# Editing a minibinder against a UspA domain

A methionine, with its long, flexible, nonpolar side chain, sits in a helix of the target, a UspA domain-containing protein from Lactobacillaceae. It shares the binding site with leucines, isoleucines and several charged residues.

Target sequence: MSELNLNIEPLQFKNVVVGVDESEQGYFALANAIHQAKEDDANLIIASVLEMGDLSTIDALHLGVIKEKRAEIEDHLAKYKAYAESQGTKHVSTIFADGAKAGEALLQEVVPKVHADLIIVGAHSRDGFWESLGSQAAYIARHAKISSMVARKAN

Starting binder, 67 residues: SNYGEKKVTPEDRKIYKKEVEKLIREHGLYEEAKHYLEEAEKALIQGDLHKLAYNAAKFVLAVLDAQ

Co-folded model of the target and the binder:
């Protein structure tokens, strides 16, 4: 009779990245990242991505619009950080990133930069379908070389 | 397609050039930002709106990052 080998230990995460946008799933991802960072006494890195693939031609020619979009994202990141601190998270930082797609920017730029060992994202973005896994969350789940969580509110 | 796409007007070009000059005057022009500006100007001449949009946005972000 073979015995199971269950002499295993969980990973205590040290650097948790959460990708956040202004959506219910994004906020749920943030809440779960705060919980995880508090449980592990980890650094929480709150990241938001300006997706370059969605820029209109007119927006790009009006350079002030890009500056305003970045300023808006930085303002939201500051508020997310303040919220995380108010919930008892000890070590919180923020990162603005840009890229054609949010999932790729998070995995290729943010995760290596902060030496993340966990990435958390919402099941879909602000513009995603409510009933399906968003393309960026699917990209993260498929391509992350670290632990990942696709946060989804249960029914 | 031409239908549903906006064209770059002479006024849009004037605004773009004024904003580029302003950003350079306020923040300086460093190697990364210079690269994106050169690619954006090339794309503008070629009428390649996709490359223009991408490189113009990267130029702004690179200028802001240099601070």
């Amino acid at each position: 009779m073979s015995e199971l080998n269950l002499n295993i230990e969980p990973l205590q995460f040290k650097n948790v990245v959460v990708g956040v946008d202004e959506s219910e799933q994004g906020y749920f991802a943030l809440a779960n990242a705060i919980h995880q960072a508090k449980e592990d006494d980890a650094n929480l890195i709150i990241a938001s991505v300006l997706e370059m693939g969605d820029l209109s031609t007119i927006d790009a020619l009006h350079l002030g619009v890009i500056k305003e979009k970045r300023a808006e994202i930085e303002d939201h990141l500051a508020k997310y950080k303040a919220y995380a601190e108010s919930q008892g998270t000890k070590h919180v930082s923020t990162i603005f990133a840009d890229g054609a797609k949010a999932g790729e920017a998070l995995l290729q730029e943010v995760v290596p930069k902060v030496h993340a060992d966990l990435i958390i994202v919402g099941a879909h973005s602000r513009d995603g379908f409510w009933e399906s896994l968003g393309s960026q969350a699917a990209y993260i789940a498929r391509h992350a070389k670290i632990s990942s969580m696709v946060a989804r509110k249960a029914n | 397609s031409n239908y549903g796409e906006k064209k770059v007007t002479p006024e849009d070009r004037k605004i773009y050039k004024k904003e580029v000059e302003k950003l350079i005057r306020e923040h300086g022009l460093y190697e990364e930002a210079k690269h994106y500006l050169e690619e954006a100007e090339k794309a503008l001449i070629q009428g390649d709106l996709h490359k223009l949009a991408y490189n113009a946005a990267k130029f702004v972000l690179a200028v802001l990052d240099a601070q």

Every structure and outcome here is a prediction, with no affinity measurement behind it.

The binder starts out using mainly two helices. On helix 1, Y16, E19, V20 and L23 gather around target L63. On helix 3, Y54, A57, K58 and L61 cover target M52, while K58 and D65 form salt bridges with target D98 and R70, respectively. Each round edits the baseline, the best design so far.

## Round 1

Changing Y to E at position 16, A to G at position 53 and A to F at position 57 is strongly disfavored by the calculation. No reliable complex emerges. Glutamate puts charge where Y16 meets target L61 and L63, and phenylalanine may crowd target M52 and I66, but the effects cannot be separated. The starting design remains the baseline.

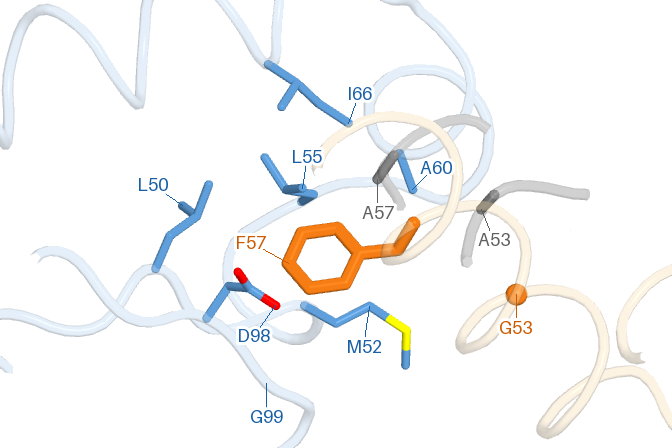
A to F at position 57 and A to G at position 53 near target M52, A60 and I66, with old side chains gray, new ones orange and target residues blue. Only one of the repeated predictions is pictured each time, with dashes for its possible hydrogen bonds; a bond that most other predictions lack is treated as absent in the text.

## Round 2

With K to M at position 6, Y to L at position 16 and E to F at position 19, predicted affinity is far lower. The binder's placement becomes uncertain. One plausible cost is that phenylalanine cannot reproduce the hydrogen bonds from E19 to the backbone of target L63 and G64.

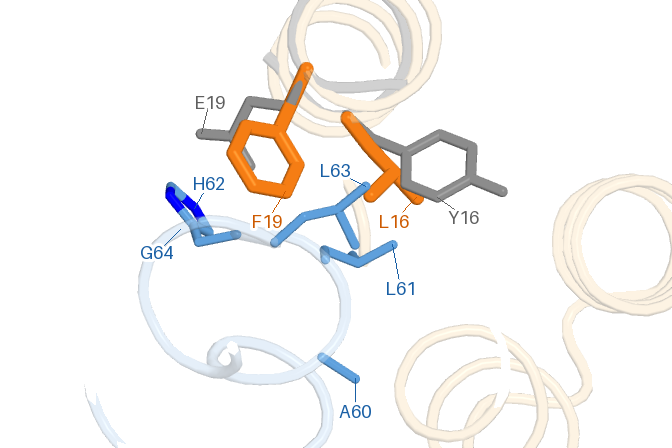
E to F at position 19 and Y to L at position 16, laid onto the earlier pose beside target L61, H62 and L63.

## Round 3

The variant with E to Q at position 19 and A to M at position 56 ranks worse. Glutamine can still form hydrogen bonds, while methionine may overfill the space beside target A60. Without a dependable structure, that reading is tentative.

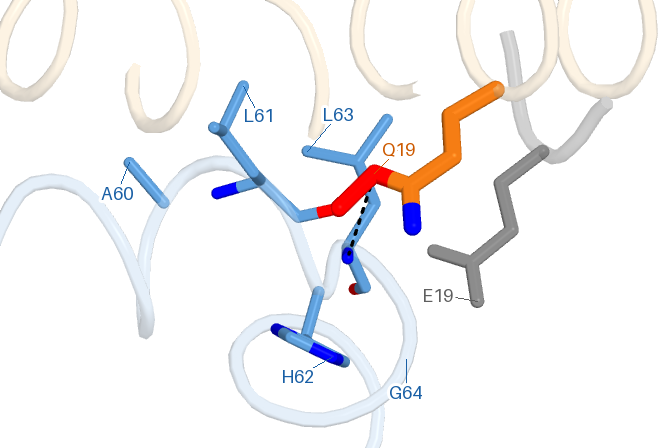
E to Q at position 19, with target H62, L63 and G64.

## Round 4

Pairing K to R at position 6 with L to V at position 23 is favored by the calculation, and both edits enter the baseline. Position 6, in a loop, has no lasting contact before or after, and the smaller V23 still meets target L63.

Elsewhere, binder E26 gains a salt bridge to target K67, D12 and I15 replace V8 and Y16 against target L61, and Y16 also leaves target L63. The benefit may come from this resettling of helix 1.

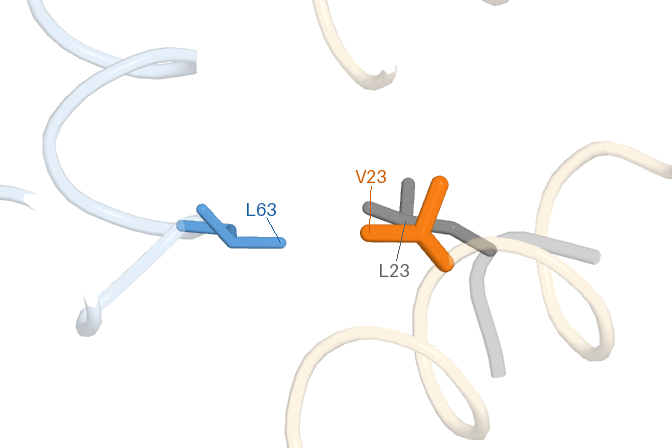
L to V at position 23, beside target L63.

## Round 5

Together, V to S at position 20 and L to I at position 64 are expected to reduce affinity. Position 20 still only grazes target L63, and position 64 still lies against target K67 and R70. The contacts do not explain the decline.

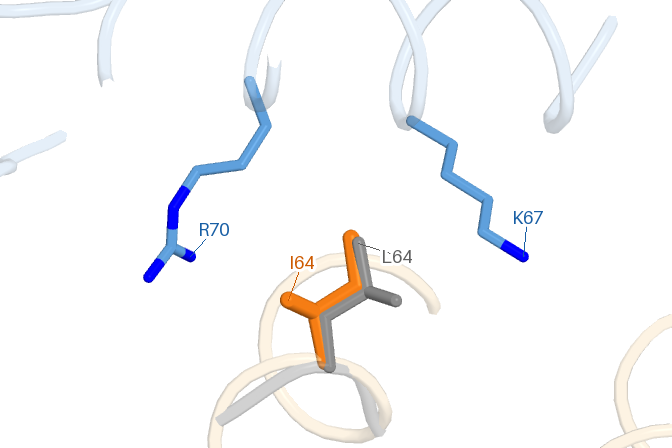
L to I at position 64, with target K67 and R70.

## Round 6

The edits H to Q at position 27, L to Y at position 52 and L to G at position 64 are computed to be highly unfavorable. Binder Y52 adds a hydrogen bond to the backbone of target A60, but position 27 loses its hydrogen bond to target K67. Glycine gives up the packing against target K67 and R70 and may also loosen helix 3. These losses apparently outweigh the gains.

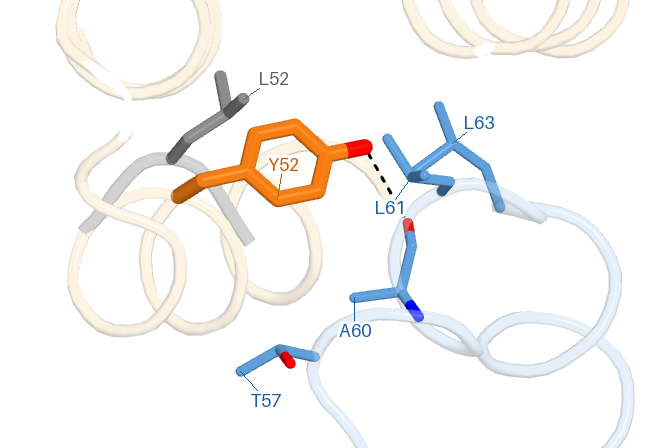
L to Y at position 52, near target T57, A60 and L61.

## Round 7

After L to Q at position 64 and D to N at position 65, predicted affinity is essentially unchanged, and the baseline stands. Binder Q64 keeps contact with target R70, and N65 makes a hydrogen bond to it in place of the salt bridge. A neutral polar partner seems adequate for this arginine.

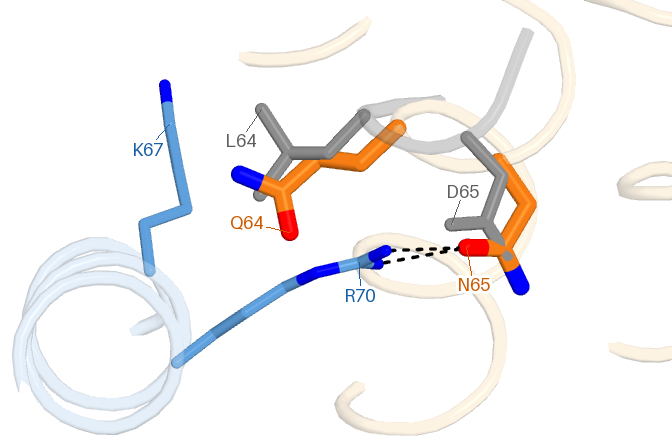
L to Q at position 64 and D to N at position 65, with target K67 and R70.

## Round 8

Combining V to T at position 60, L to M at position 61 and L to I at position 64 is expected to enhance affinity, and all three are carried forward. Threonine resembles valine in shape but has a hydroxyl: T60 keeps contact with target L63 and I66 and adds a hydrogen bond to the backbone of target A60. Binder M61 lies against target M52, I66, R70 and F96, and I64 against target L63, I66 and K67.

The binder also shifts, bringing I15 onto target T57 and I58, and E19 onto target L61. The new hydrogen bond is an attractive explanation, although no edit is isolated.

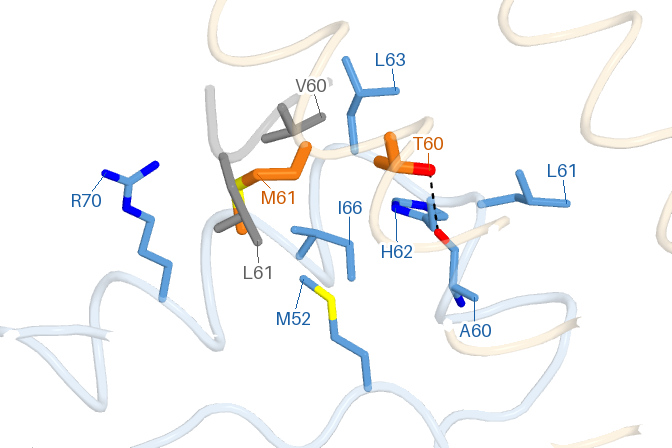
L to M at position 61 and V to T at position 60, among target M52, A60, I66 and R70.

## Round 9

A design with E to A at position 19 and M to Q at position 61 ranks about level and is not adopted. Alanine still reaches target L61, while glutamine only skims target M52, I66 and R70. A new contact between binder Y16 and target T57 may offset the lost packing.

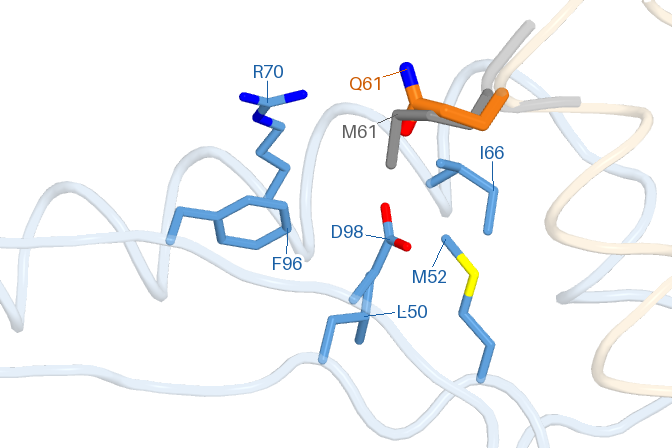
M to Q at position 61, with target M52, I66, R70 and F96.

## Round 10

Introducing D to K at position 12, F to L at position 59 and T to R at position 60 makes predicted affinity much lower. No convincing pose is found. Binder T60 sits against target L63 and I66, a nonpolar setting that probably accommodates a long, charged arginine poorly.

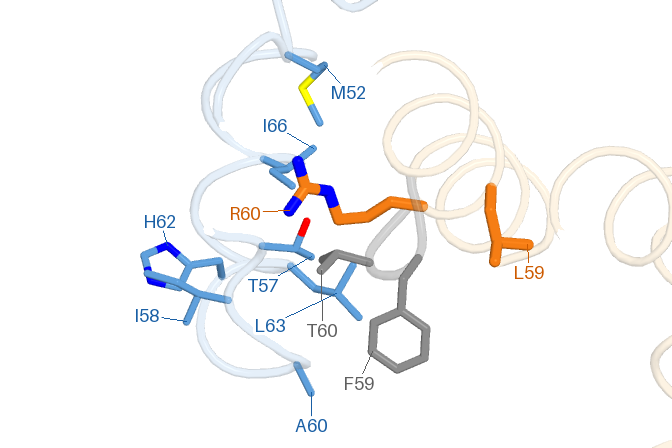
T to R at position 60 and F to L at position 59, near target A60, L63 and I66.

## Round 11

The set R to M at position 6, E to L at position 19 and K to M at position 58 ranks far worse. The modelled complex is too uncertain to supply new contacts. Methionine approximates lysine's shape but cannot form its salt bridge with target D98, which may contribute.

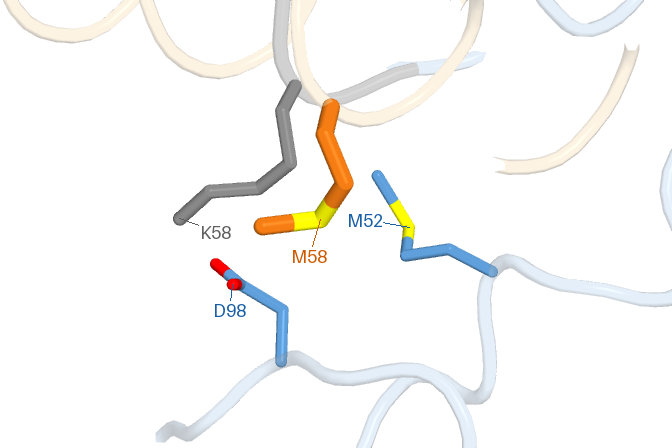
K to M at position 58, with target M52 and D98.

## Round 12

Changing Y to W at position 16 and D to K at position 65 is disfavored by the calculation. Tryptophan retains target L61 and adds target T57, whereas lysine finds no stable partner. The likelier cost is the charge reversal, which removes a salt bridge and places a positive group near target R70.

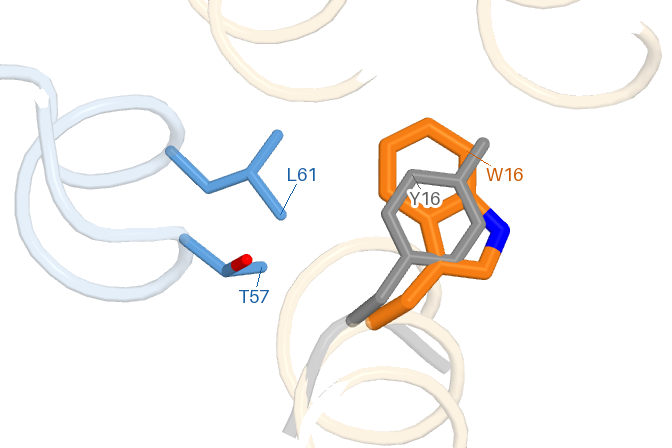
Y to W at position 16, beside target T57 and L61.

## Round 13

With V to L at position 23 and A to G at position 57, predicted affinity is higher, giving a new baseline. The restored leucine spans target L61 and L63, where valine reaches only L63. Glycine largely withdraws from target M52 and A60, and binder K58 also leaves target M52.

Meanwhile, binder R6 engages target D54 and the L55 backbone, and D12 forms a hydrogen bond with target T57. Removing a methyl group may let the binder settle differently, or leucine may suit the pose adopted in round 8.

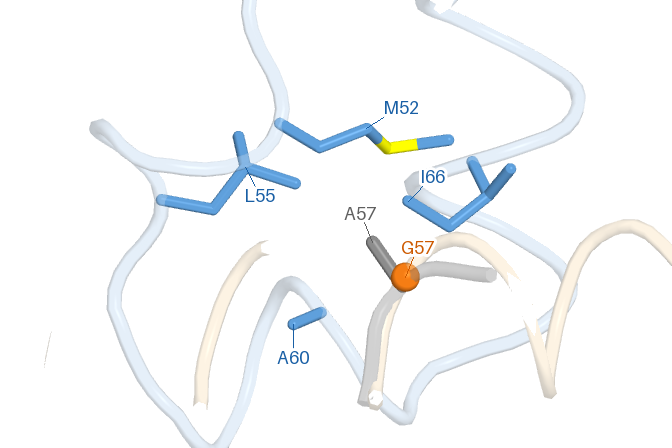
A to G at position 57, near target M52 and A60.

## Round 14

The pair L to Y at position 23 and G to W at position 57 is computed to be very unfavorable. Tyrosine keeps only target L63. Tryptophan touches a broad patch including target L50, M52, L55 and I66, but the binder now sits in a different pose. Its bulk probably prevents the earlier fit, so abundant contacts at one residue can mislead.

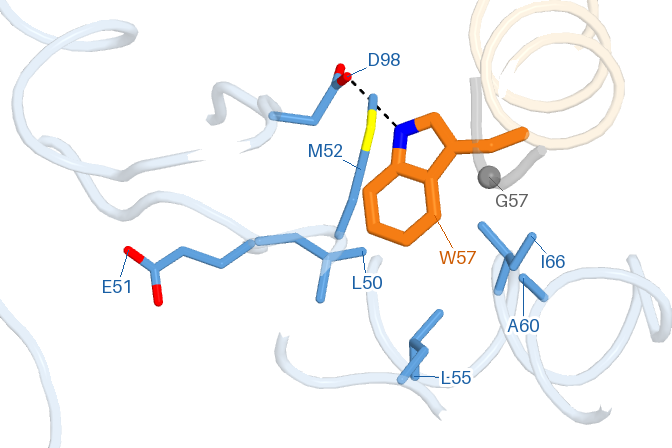
G to W at position 57, among target L50, M52, L55 and I66.

## Round 15

Making A to L at position 53 and T to V at position 60 lowers predicted affinity. Leucine adds contact with target M52, but valine loses both the hydrogen bond to target A60 and the contact with target L63. Binder R6 also releases target D54 and L55. A new salt bridge from K58 to target E109 apparently fails to compensate.

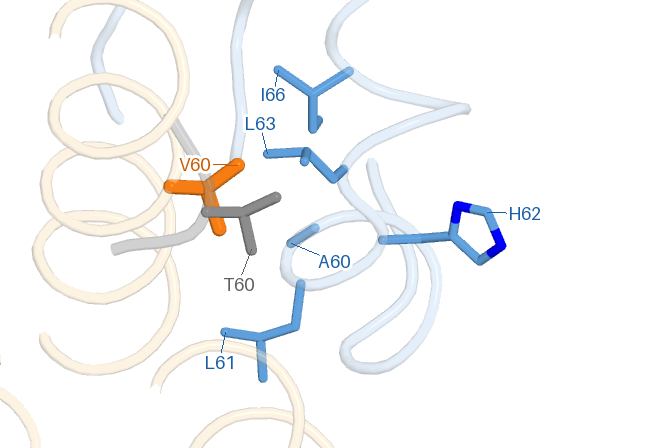
T to V at position 60, with target A60, L61, L63 and I66.

## Round 16

The edits R to D at position 6 and E to S at position 19 are computed to be roughly neutral and are not kept. Aspartate gives up arginine's hydrogen bonds to the backbone of target G53 and L55. Serine stays on target L61 but no longer reaches target I58. The loop's contacts therefore seem to contribute little.

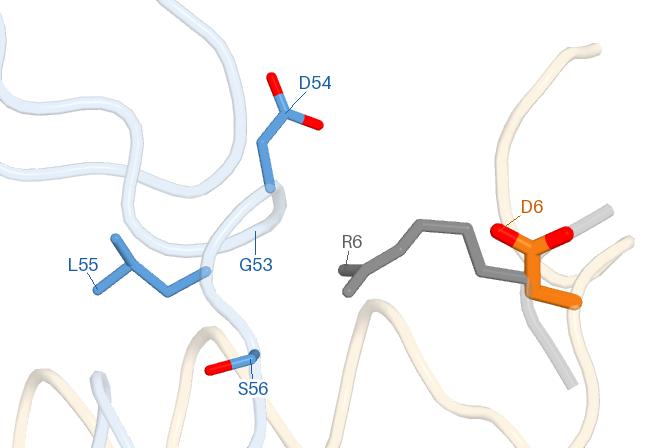
R to D at position 6, near target G53, D54 and L55.

## Round 17

With Y to Q at position 3 and L to S at position 23, the design ranks about the same, leaving the baseline in place. Position 3 has no persistent target contact in either form. Serine drops leucine's contacts with target L61 and L63, suggesting that they are dispensable in this pose.

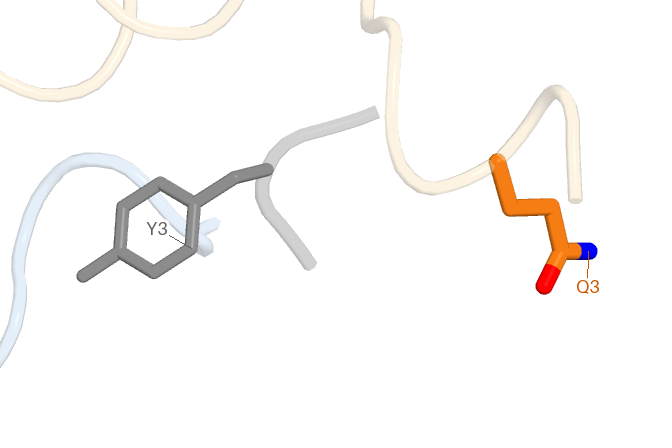
Y to Q at position 3, with the old binder laid onto the new pose and no target residue close enough to draw.

## Round 18

Combining R to N at position 6, L to Y at position 49 and K to Y at position 58 is expected to reduce affinity sharply. Both tyrosines make hydrogen bonds, Y49 to target T57 and Y58 to target D98 and G99. However, the salt bridge to D98 disappears, position 6 disengages, and binder H50 leaves target G53 and A100. Since round 16 tolerates losing R6, suspicion falls on the tyrosines.

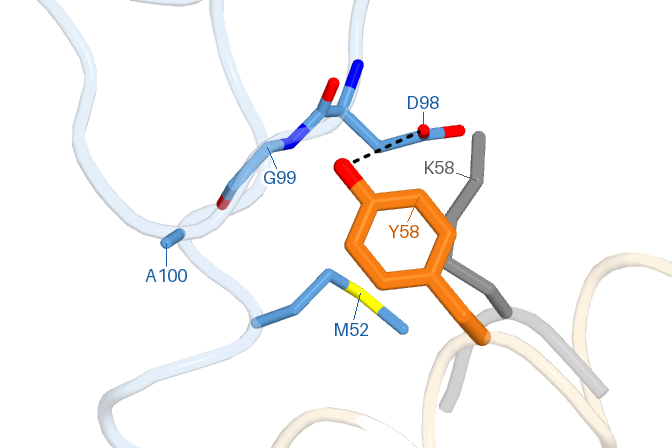
K to Y at position 58, with target M52, D98 and G99.

## Round 19

The combination of Y to R at position 16, L to Y at position 23 and T to V at position 60 is heavily disfavored by the calculation. The binder cannot be placed reliably. Charge beside target L61, extra bulk near target L63 and loss of the hydroxyl near target A60 could each play a part.

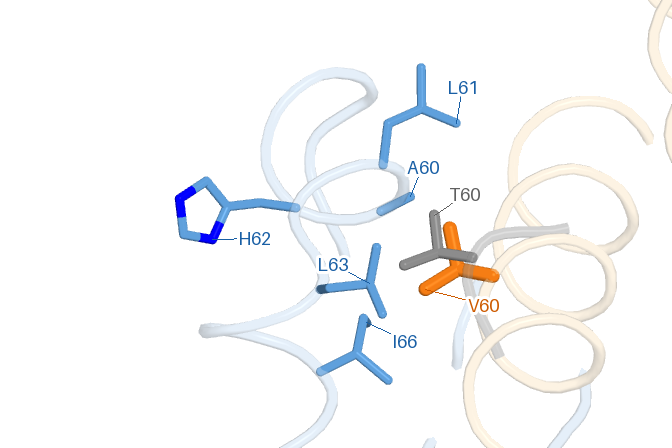
T to V at position 60, near target A60, L63 and I66.

## What the target asks of a binder

The best design is the baseline from round 13, which ranks far better than the start. It carries K to R at position 6, A to G at position 57, V to T at position 60, L to M at position 61 and L to I at position 64.

Final sequence: SNYGERKVTPEDRKIYKKEVEKLIREHGLYEEAKHYLEEAEKALIQGDLHKLAYNAGKFTMAVIDAQ

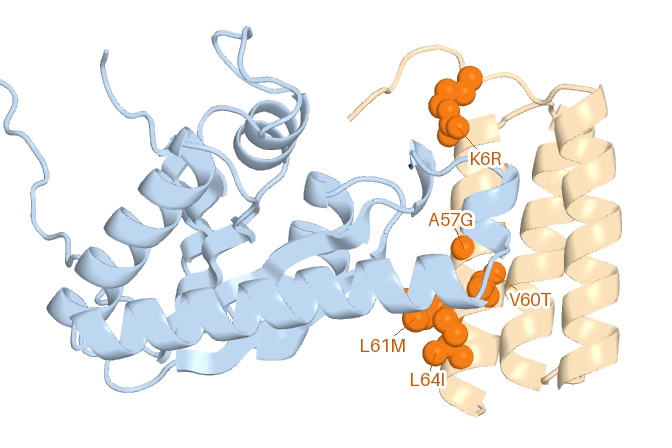
The final complex, with the target pale blue, the binder pale orange and side chains that differ from the start as orange spheres.

The predictions favor a compact, mostly nonpolar face on binder helix 3, although every round combines edits and single-residue preferences remain inferences. Position 57, near target M52, does best small. Threonine suits position 60, where it packs against target L61, L63 and I66 while bonding to the A60 backbone. Binder M61 and I64 extend the packing around target I66, though glutamine is tolerated at each in the settings tried.

Beside this core, the calculation favors complementary partners for the target's charges: lysine at position 58 for D98, and aspartate or asparagine at position 65 for R70. On helix 1, I15, Y16 and V20 cover target T57, I58 and L61, and every variant replacing Y16 ranks worse. Positions 6, 19 and 23 can accept small polar residues.

Designs fare worse in the predictions when they include aromatic bulk at position 23 or 57, arginine or a return to valine at 60, an uncharged residue at 58, or lysine at 65. Added contacts appear to help only when the close fit of helix 3 and its polar partnerships survive.